The target is Regulator of ribonuclease activity B domain-containing protein.

Target sequence: MDLEDTRNLFANLRENTDWDINGPLLWGYFFVHSSAEPLQALADHLQAQGYSFVELFEQEPEEGGAPFHVLHVERVEIHDEASLDRRNQAFAALAAEKGVEDYDGMDVGPAPALQ

Starting antibody Fv, numbered sequentially along each chain: VH: EVQLVESGGGLVQPGGSLRLSCAASGFTFSDYYMNWVRQAPGKGLEWVGEIKTELNGDTTHYAESVKGRFTISRDDSKNSLYLQMNSLKTEDTAVYYCARTTLIREKGHWTILFDDPWGQGTTVTVSS VL: DIVMTQTPLSLSVTPGQPASISCKSSQSLLYSYGQILFNWVLQKPGQSPQRLIYEATNRSSGVPDRFSGSGSGTDFTLKISRVEAEDVGVYYCMQLYYPYTFGQGTKLEIK

The two are predicted to dock like this:
């Protein structure tokens, strides 16, 4: 995920949603590893930094490869293209530091109505 | 072959207790969230609750109508899901199904869905 | 709790004719861009429920292409382009924010 990808995401949000993309949105972040233990440690670290834990689950690849684990954390945040690019780079570096095989990117949705 | 078999239903008086079981086979039980769904006679489906996996702290969620009276638990070593029902009411009369929740991440995309098959159901009748 | 409201609650259809079922949620079911926490479930007579559509539009394996789902946000539609006898049963919409809730059900009959 590079700066051009984040620019394309924001362009798509402007074109295809009625959200306030300059305000708070629900940002989700995904990490992938072959086993759960490094992801559990990463989740603890991120929760201490104010992220919410959503899910840690195992998935088998469609073509019958080895199972992998997915960590999903989220937080309501304000981002622009530059700040999101910095976050993606920081999380790629964090994954490497914590021995997690891959930072698999993010998703974004409207801020929760219940908050 | 994935199979879910519910058991433990029966006739019980209001205020009584009952424990349902769901025996799982054909898949790695410890990897799946598990659900109870019920259907009163001649009525629609009502979700009762869900229990997550050990990796997610065995966290439970319940429908408001059963909160405080029902407890979902699991025993991964026995591939079994349980529903402890206390303080039963006549409106708890239903067929009780168990079902799995599937989570998938596809390219840039993630969702939650109920997975087939469901169990065949076990009948609970609460009557004086 | 998110309330799911189905219309109609009962539907009698001549074989070969189309059918349409509406479901409205009391809150948006859009979780993220392109992701919707909404399923359609079918319960045929005497059977356990089965998933028909997930994420509002995706047919489950083995579901004929005469079934299609659409909608986003709060308004969802299930269409059957040509109803067959095997399509009889009760159709439920379902949302997947805790606590999960179903619509009241729509009973489809052949006339």
């Amino acid at each position: 995920m590079d700066l051009e990808d984040t620019r394309n995401l924001f362009a798509n949000l402007r074109e295809n949603t009625d959200w306030d993309i300059n305000g708070p949105l629900l940002w989700g972040y995904f990490f992938v590893h072959s086993s759960a233990e490094p992801l559990q440690a990463l989740a603890d670290h991120l929760q201490a930094q104010g992220y919410s834990f959503v899910e840690l689950f195992e998935q088998e690849p469609e073509e019958g490869g080895a199972p992998f684990h997915v960590l999903h954390v989220e937080r309501v945040e304000i981002h622009d293209e530059a700040s999101l690019d910095r976050r993606n780079q920081a999380f790629a570096a964090l994954a490497a530091e914590k021995g997690v095989e891959d930072y698999d990117g993010m998703d974004v949705g409207p801020a929760p109505a219940l908050q | 072959e994935v199979q879910l078999v519910e058991s433990g239903g029966g006739l019980v008086q209001p205020g009584g207790s009952l424990r349902l079981s769901c025996a799982a086979s054909g898949f790695t039980f410890s990897d799946y969230y598990m659900n109870w769904v019920r259907q009163a006679p001649g009525k629609g489906l009502e979700w009762v609750g869900e229990i997550k996996t050990e990796l997610n702290g065995d966290t439970t969620h319940y429908a408001e109508s059963v909160k405080g009276r029902f407890t979902i638990s699991r025993d991964d070593s026995k591939n079994s899901l349980y529903l402890q029902m206390n303080s039963l009411k006549t409106e708890d009369t239903a067929v009780y199904y168990c079902a799995r929740t599937t989570l998938i991440r596809e390219k840039g995309h993630w969702t939650i869905l109920f997975d087939d098959p469901w169990g065949q159901g076990t009948t609970v009748t609460v009557s004086s | 709790d998110i309330v799911m409201t189905q219309t109609p609650l009962s539907l009698s259809v001549t074989p070969g004719q189309p059918a349409s079922i509406s479901c409205k949620s009391s809150q948006s079911l859009l979780y993220s861009y392109g992701q919707i926490l909404f399923n359609w479930v079918l319960q045929k007579p005497g059977q356990s429920p089965q998933r028909l559509i997930y994420e509002a539009t995706n047919r489950s394996s083995g579901v004929p292409d005469r079934f299609s789902g659409s909608g986003s946000g709060t308004d969802f539609t299930l269409k059957i382009s040509r109803v067959e006898a095997e399509d009889v049963g009760v159709y439920y919409c379902m949302q997947l924010y805790y606590p999960y809730t179903f619509g009241q059900g729509t009973k489809l009959e052949i006339k």

All structures and outcomes here come from computational prediction, and none has been measured in an assay.

Trial 1 changes Y to I at position L:33 (L: and H: mark the binder's light and heavy chains, and target residues have no prefix). Predicted binding is stronger, and this variant becomes the baseline. L:Y33 lies against target L13, N16 and T17 and hydrogen-bonds to N16. Isoleucine gives up N16 but reaches W19, keeping L13, T17 and the backbone-to-backbone hydrogen bond with V108. A compact nonpolar side chain may suit this largely hydrophobic patch better. Elsewhere, H:I104 gains contact with Q59, while L:S32 loses its packing against D107.

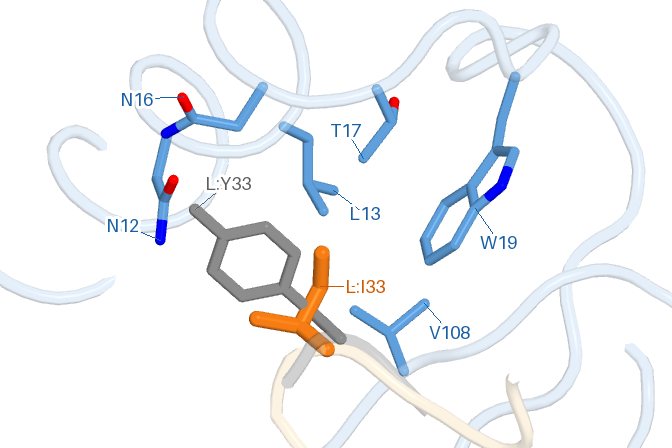
Y to I at position L:33, with the old side chain gray, the new one orange, and target residues including L13, N16, T17 and W19 blue. These views use one predicted model apiece and draw its polar contacts as dashes; the text follows the consensus of the predictions, so the two can differ.

Trial 2 combines N to E at position H:56 with W to V at position H:110. The calculation strongly disfavors the pair, so the baseline stays. In the baseline, H:N56 touches F53 and hydrogen-bonds to the backbone of target L56, while H:W110 rests on F30. The variant cannot be placed reliably on the target, so its contacts are unknown. Glutamate lacks asparagine's hydrogen-bond donor and valine is much smaller than tryptophan, so either change could be responsible.

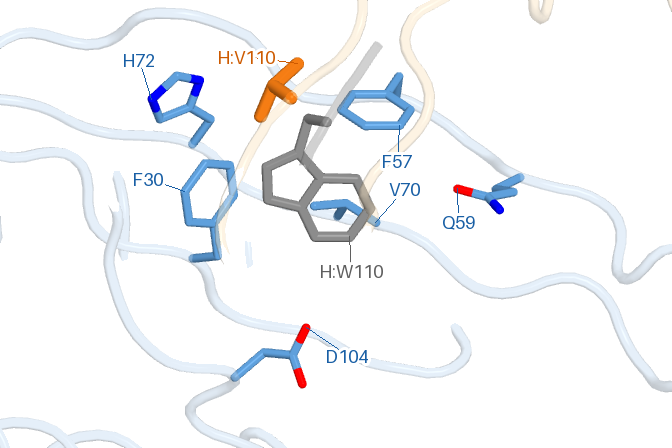
W to V at position H:110, laid onto the earlier design's pose, with target F30, F57 and H72.

Trial 3 changes L to I at position H:55. This is predicted to impair binding, and leucine is retained. Both side chains touch target A36 and L56, so the contacts do not explain the difference. Isoleucine branches closer to the backbone and may fit less comfortably.

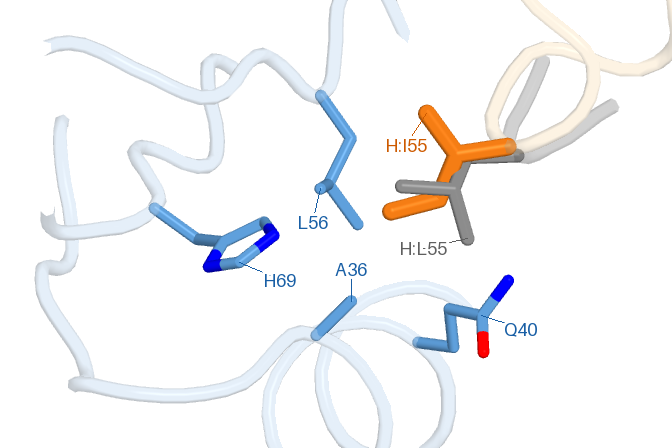
L to I at position H:55, beside target A36 and L56.

Trial 4 makes two changes, R to Y at position H:105 and G to N at position L:34. Predicted binding is much stronger, and both enter the baseline. H:R105 forms a salt bridge with D104 and a hydrogen bond from its own backbone to Q59. Tyrosine keeps the backbone bond, hydrogen-bonds to D104, and settles against F30, F57, V70 and D104. Its ring and hydroxyl seem well matched to a nonpolar surface with an acidic edge.

Meanwhile, L:N34 touches and hydrogen-bonds to D107, where glycine has no consistent contact. L:I33 trades packing against L13 for V108, and H:I104 leaves Q59. Both changes add plausible interactions, and their contributions cannot be separated here.

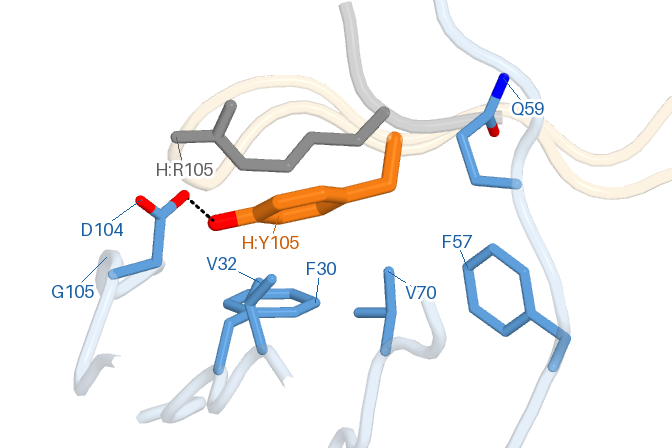
R to Y at position H:105, among target F30, F57, Q59, V70 and D104.

Trial 5 pairs L to W at position H:55 with S to R at position L:32. Predicted binding is weaker, and neither is kept. Tryptophan retains A36 and L56 and adds H69. Arginine replaces serine's hydrogen bond to D107 with salt bridges to E74 and D107, and also touches V108. However, L:Y31 loses its contact with L26 and its hydrogen bond to E74, and H:L103 loses E55. Arginine may be competing with its neighbor for E74, although the cost cannot be assigned to one change.

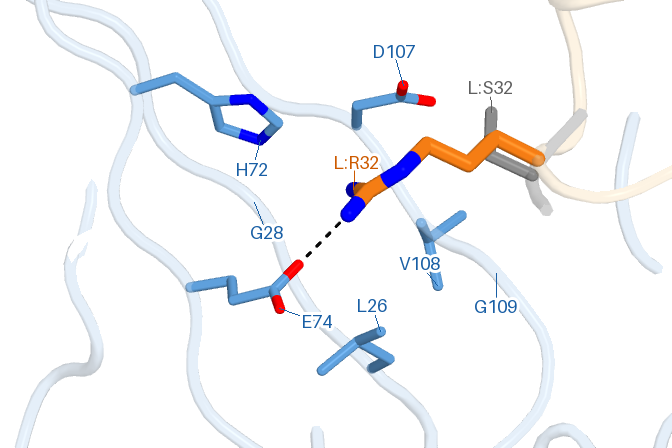
S to R at position L:32, with target L26, E74, D107 and V108.

Trial 6 changes K to Y at position H:52 and N to V at position H:56. The combination is disfavored by the calculation and is dropped. H:K52 forms a salt bridge with E55 in the baseline, whereas tyrosine only grazes V54. H:V56 touches F53 and L56, but its side chain cannot reproduce asparagine's hydrogen bond to the L56 backbone. Losing these polar interactions may outweigh gains elsewhere, which include a hydrogen bond between H:W110 and H72.

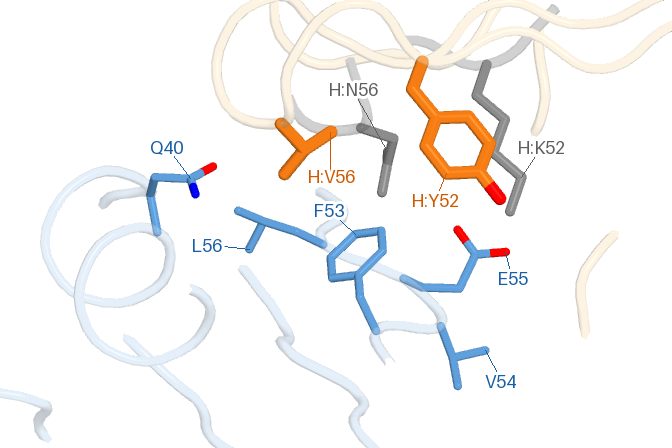
K to Y at position H:52 and N to V at position H:56, near target F53, V54, E55 and L56.

Trial 7 introduces L to M at position H:103 and K to H at position H:107. Predicted binding is about the same, so the baseline stands. Methionine covers E55 and F57 as leucine does. H:H107 packs against D104 and hydrogen-bonds to it, where lysine makes only glancing contact. That extra bond brings no evident net benefit in this pairing.

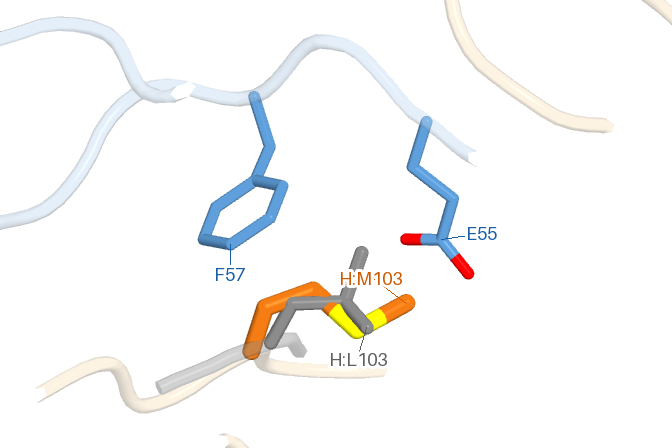
L to M at position H:103, beside target E55 and F57.

Trial 8 combines L to V at position H:103 with Y to A at position H:105. Together they are predicted to impair binding, and both are discarded. Valine still reaches F57 but no longer E55. Alanine gives up tyrosine's packing and hydrogen bonds and merely brushes Q59. The H:K52 salt bridge also disappears. Removing the aromatic ring is a likely cause, though it is not tested alone.

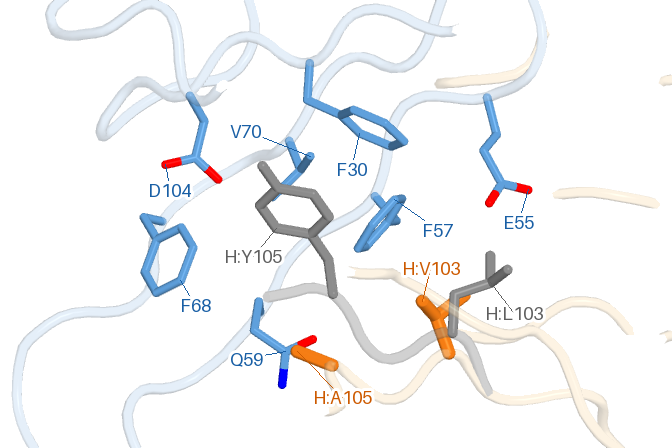
L to V at position H:103 and Y to A at position H:105, with target F30, E55, F57, Q59 and D104.

Trial 9 changes L to K at position H:103 and W to H at position H:110. The calculation has no clear preference, and the baseline is retained. Lysine keeps the contacts with E55 and F57 and forms a salt bridge to E55. Because H:K52 loses its own bridge to E55, this may be an exchange with no net gain. H:H110 loses target H72 but preserves the F30 contact and the hydrogen bond to D107, suggesting that a smaller aromatic ring with a donor can serve here.

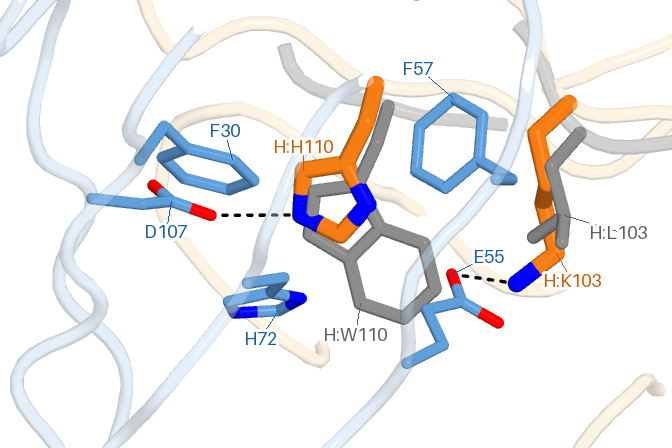
L to K at position H:103 and W to H at position H:110, with target F30, E55, F57, H72 and D107.

Trial 10 pairs D to N at position H:31 with L to Y at position H:55. Predicted binding is essentially unchanged, and neither is carried forward. Asparagine replaces a like-charge approach to E58 with a hydrogen bond, while tyrosine adds H69 to the contacts with A36 and L56. Both look helpful, so the contacts leave the flat result unexplained.

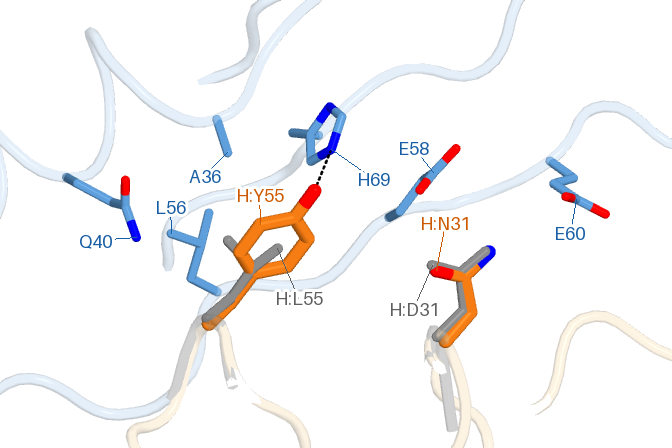
D to N at position H:31 and L to Y at position H:55, with target A36, L56, E58 and H69.

Trial 11 changes D to E at position H:31. It is predicted neither to improve nor to impair binding, so aspartate stays. Glutamate still touches E58, and its negative charge now lies near E60 as well. Together with trial 10, this suggests that charge at this position matters little.

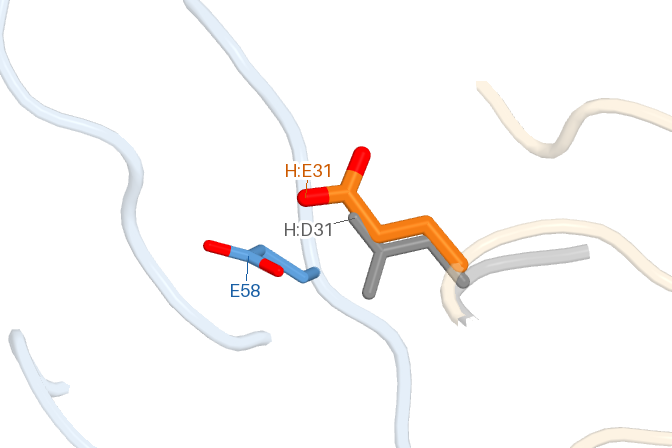
D to E at position H:31, beside target E58.

Trial 12 combines L to H at position H:103 with L to W at position L:30. Predicted binding stays level, leaving the baseline in place. Histidine retains E55 and F57 and hydrogen-bonds to E55, while the H:K52 salt bridge is again lost. L:W30 gives up leucine's contact with W19 and only skims P110. Nearby, L:I33 gains N12 and L13 but loses its packing against V108, and L:Y31 loses L26. The gains and losses may roughly cancel.

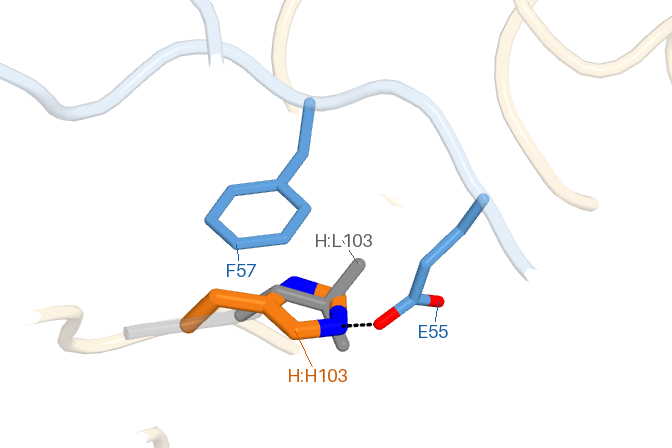
L to H at position H:103, beside target E55 and F57.

Trial 13 changes Y to H at position H:32 and L to I at position L:30. The calculation favors this pair, which becomes the baseline. Neither residue at H:32 contacts the target consistently. L:I30 rests against P110, whereas leucine touches W19, and H:K52 loses its salt bridge to E55. These contacts do not readily explain the improvement, and neither change can take sole credit.

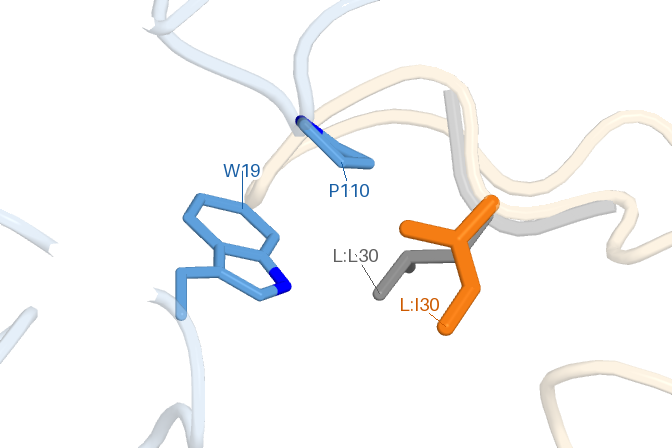
L to I at position L:30, with target W19 and P110.

Trial 14 pairs Y to F at position H:33 with S to R at position L:32. Predicted binding is weaker, so both are set aside. Phenylalanine still touches E55 but lacks the hydroxyl that hydrogen-bonds to it. Arginine again forms salt bridges with E74 and D107 and now hydrogen-bonds to H72, but L:N34 loses its bond to D107 and L:I33 its packing against V108. As in trial 5, arginine may gain contacts at its neighbors' expense, though the missing hydroxyl could also matter.

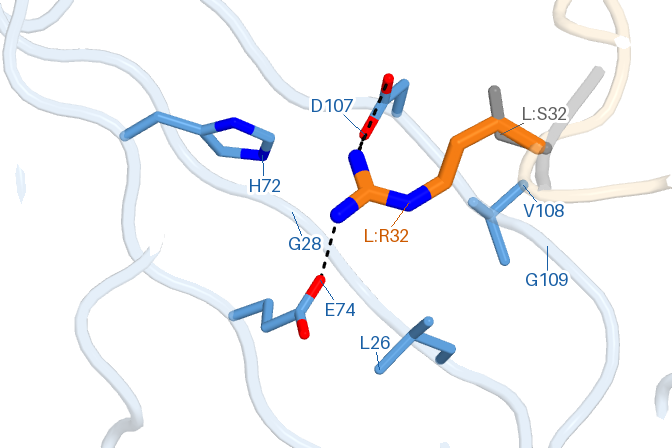
S to R at position L:32, with target H72, E74, D107 and V108.

The best design overall comes from trial 13, with predicted binding much stronger than that of the starting antibody. It carries H:H32, H:Y105, L:I30, L:I33 and L:N34.

Its sequence: VH: EVQLVESGGGLVQPGGSLRLSCAASGFTFSDHYMNWVRQAPGKGLEWVGEIKTELNGDTTHYAESVKGRFTISRDDSKNSLYLQMNSLKTEDTAVYYCARTTLIYEKGHWTILFDDPWGQGTTVTVSS VL: DIVMTQTPLSLSVTPGQPASISCKSSQSLIYSINQILFNWVLQKPGQSPQRLIYEATNRSSGVPDRFSGSGSGTDFTLKISRVEAEDVGVYYCMQLYYPYTFGQGTKLEIK

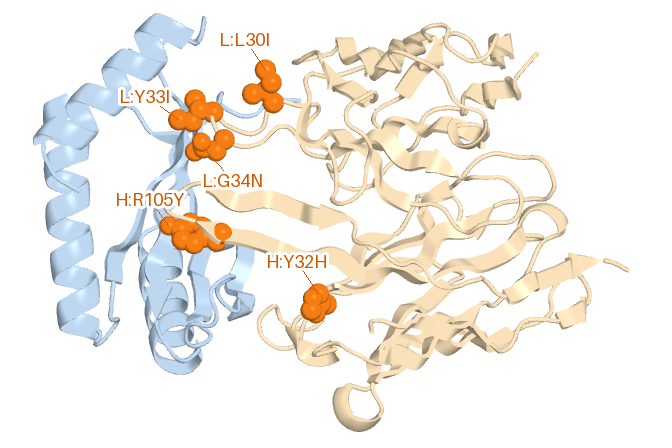
The whole final complex, with the target pale blue, the binder pale orange, and side chains that differ from the start as orange spheres.

Against this target, the predictions favor a binder that covers the nonpolar surface of the strands and hydrogen-bonds to the acidic residues around it. In the heavy chain, that means tyrosine at H:105 against F30, F57, V70 and D104, and an aromatic donor at H:110 for F30 and D107. It also means a side chain at H:103 long enough to reach both E55 and F57. H:Y33 and H:N56 supply hydrogen bonds to E55 and the L56 backbone, while H:L55 covers A36 and L56. In the light chain, the favored arrangement has isoleucine at L:33 against W19 and V108, isoleucine at L:30 against P110, L:Y31 bonded to E74, and small polar residues at L:32 and L:34 bonded to D107.

The predictions tolerate some variety at H:31 and H:103 but disfavor isoleucine at H:55. On the less certain evidence of paired changes, they also argue against arginine at L:32, phenylalanine at H:33, tyrosine at H:52, glutamate or valine at H:56, and small aliphatic residues at H:103, H:105 or H:110. Added salt bridges do not reliably strengthen predicted binding when existing interactions are lost alongside them.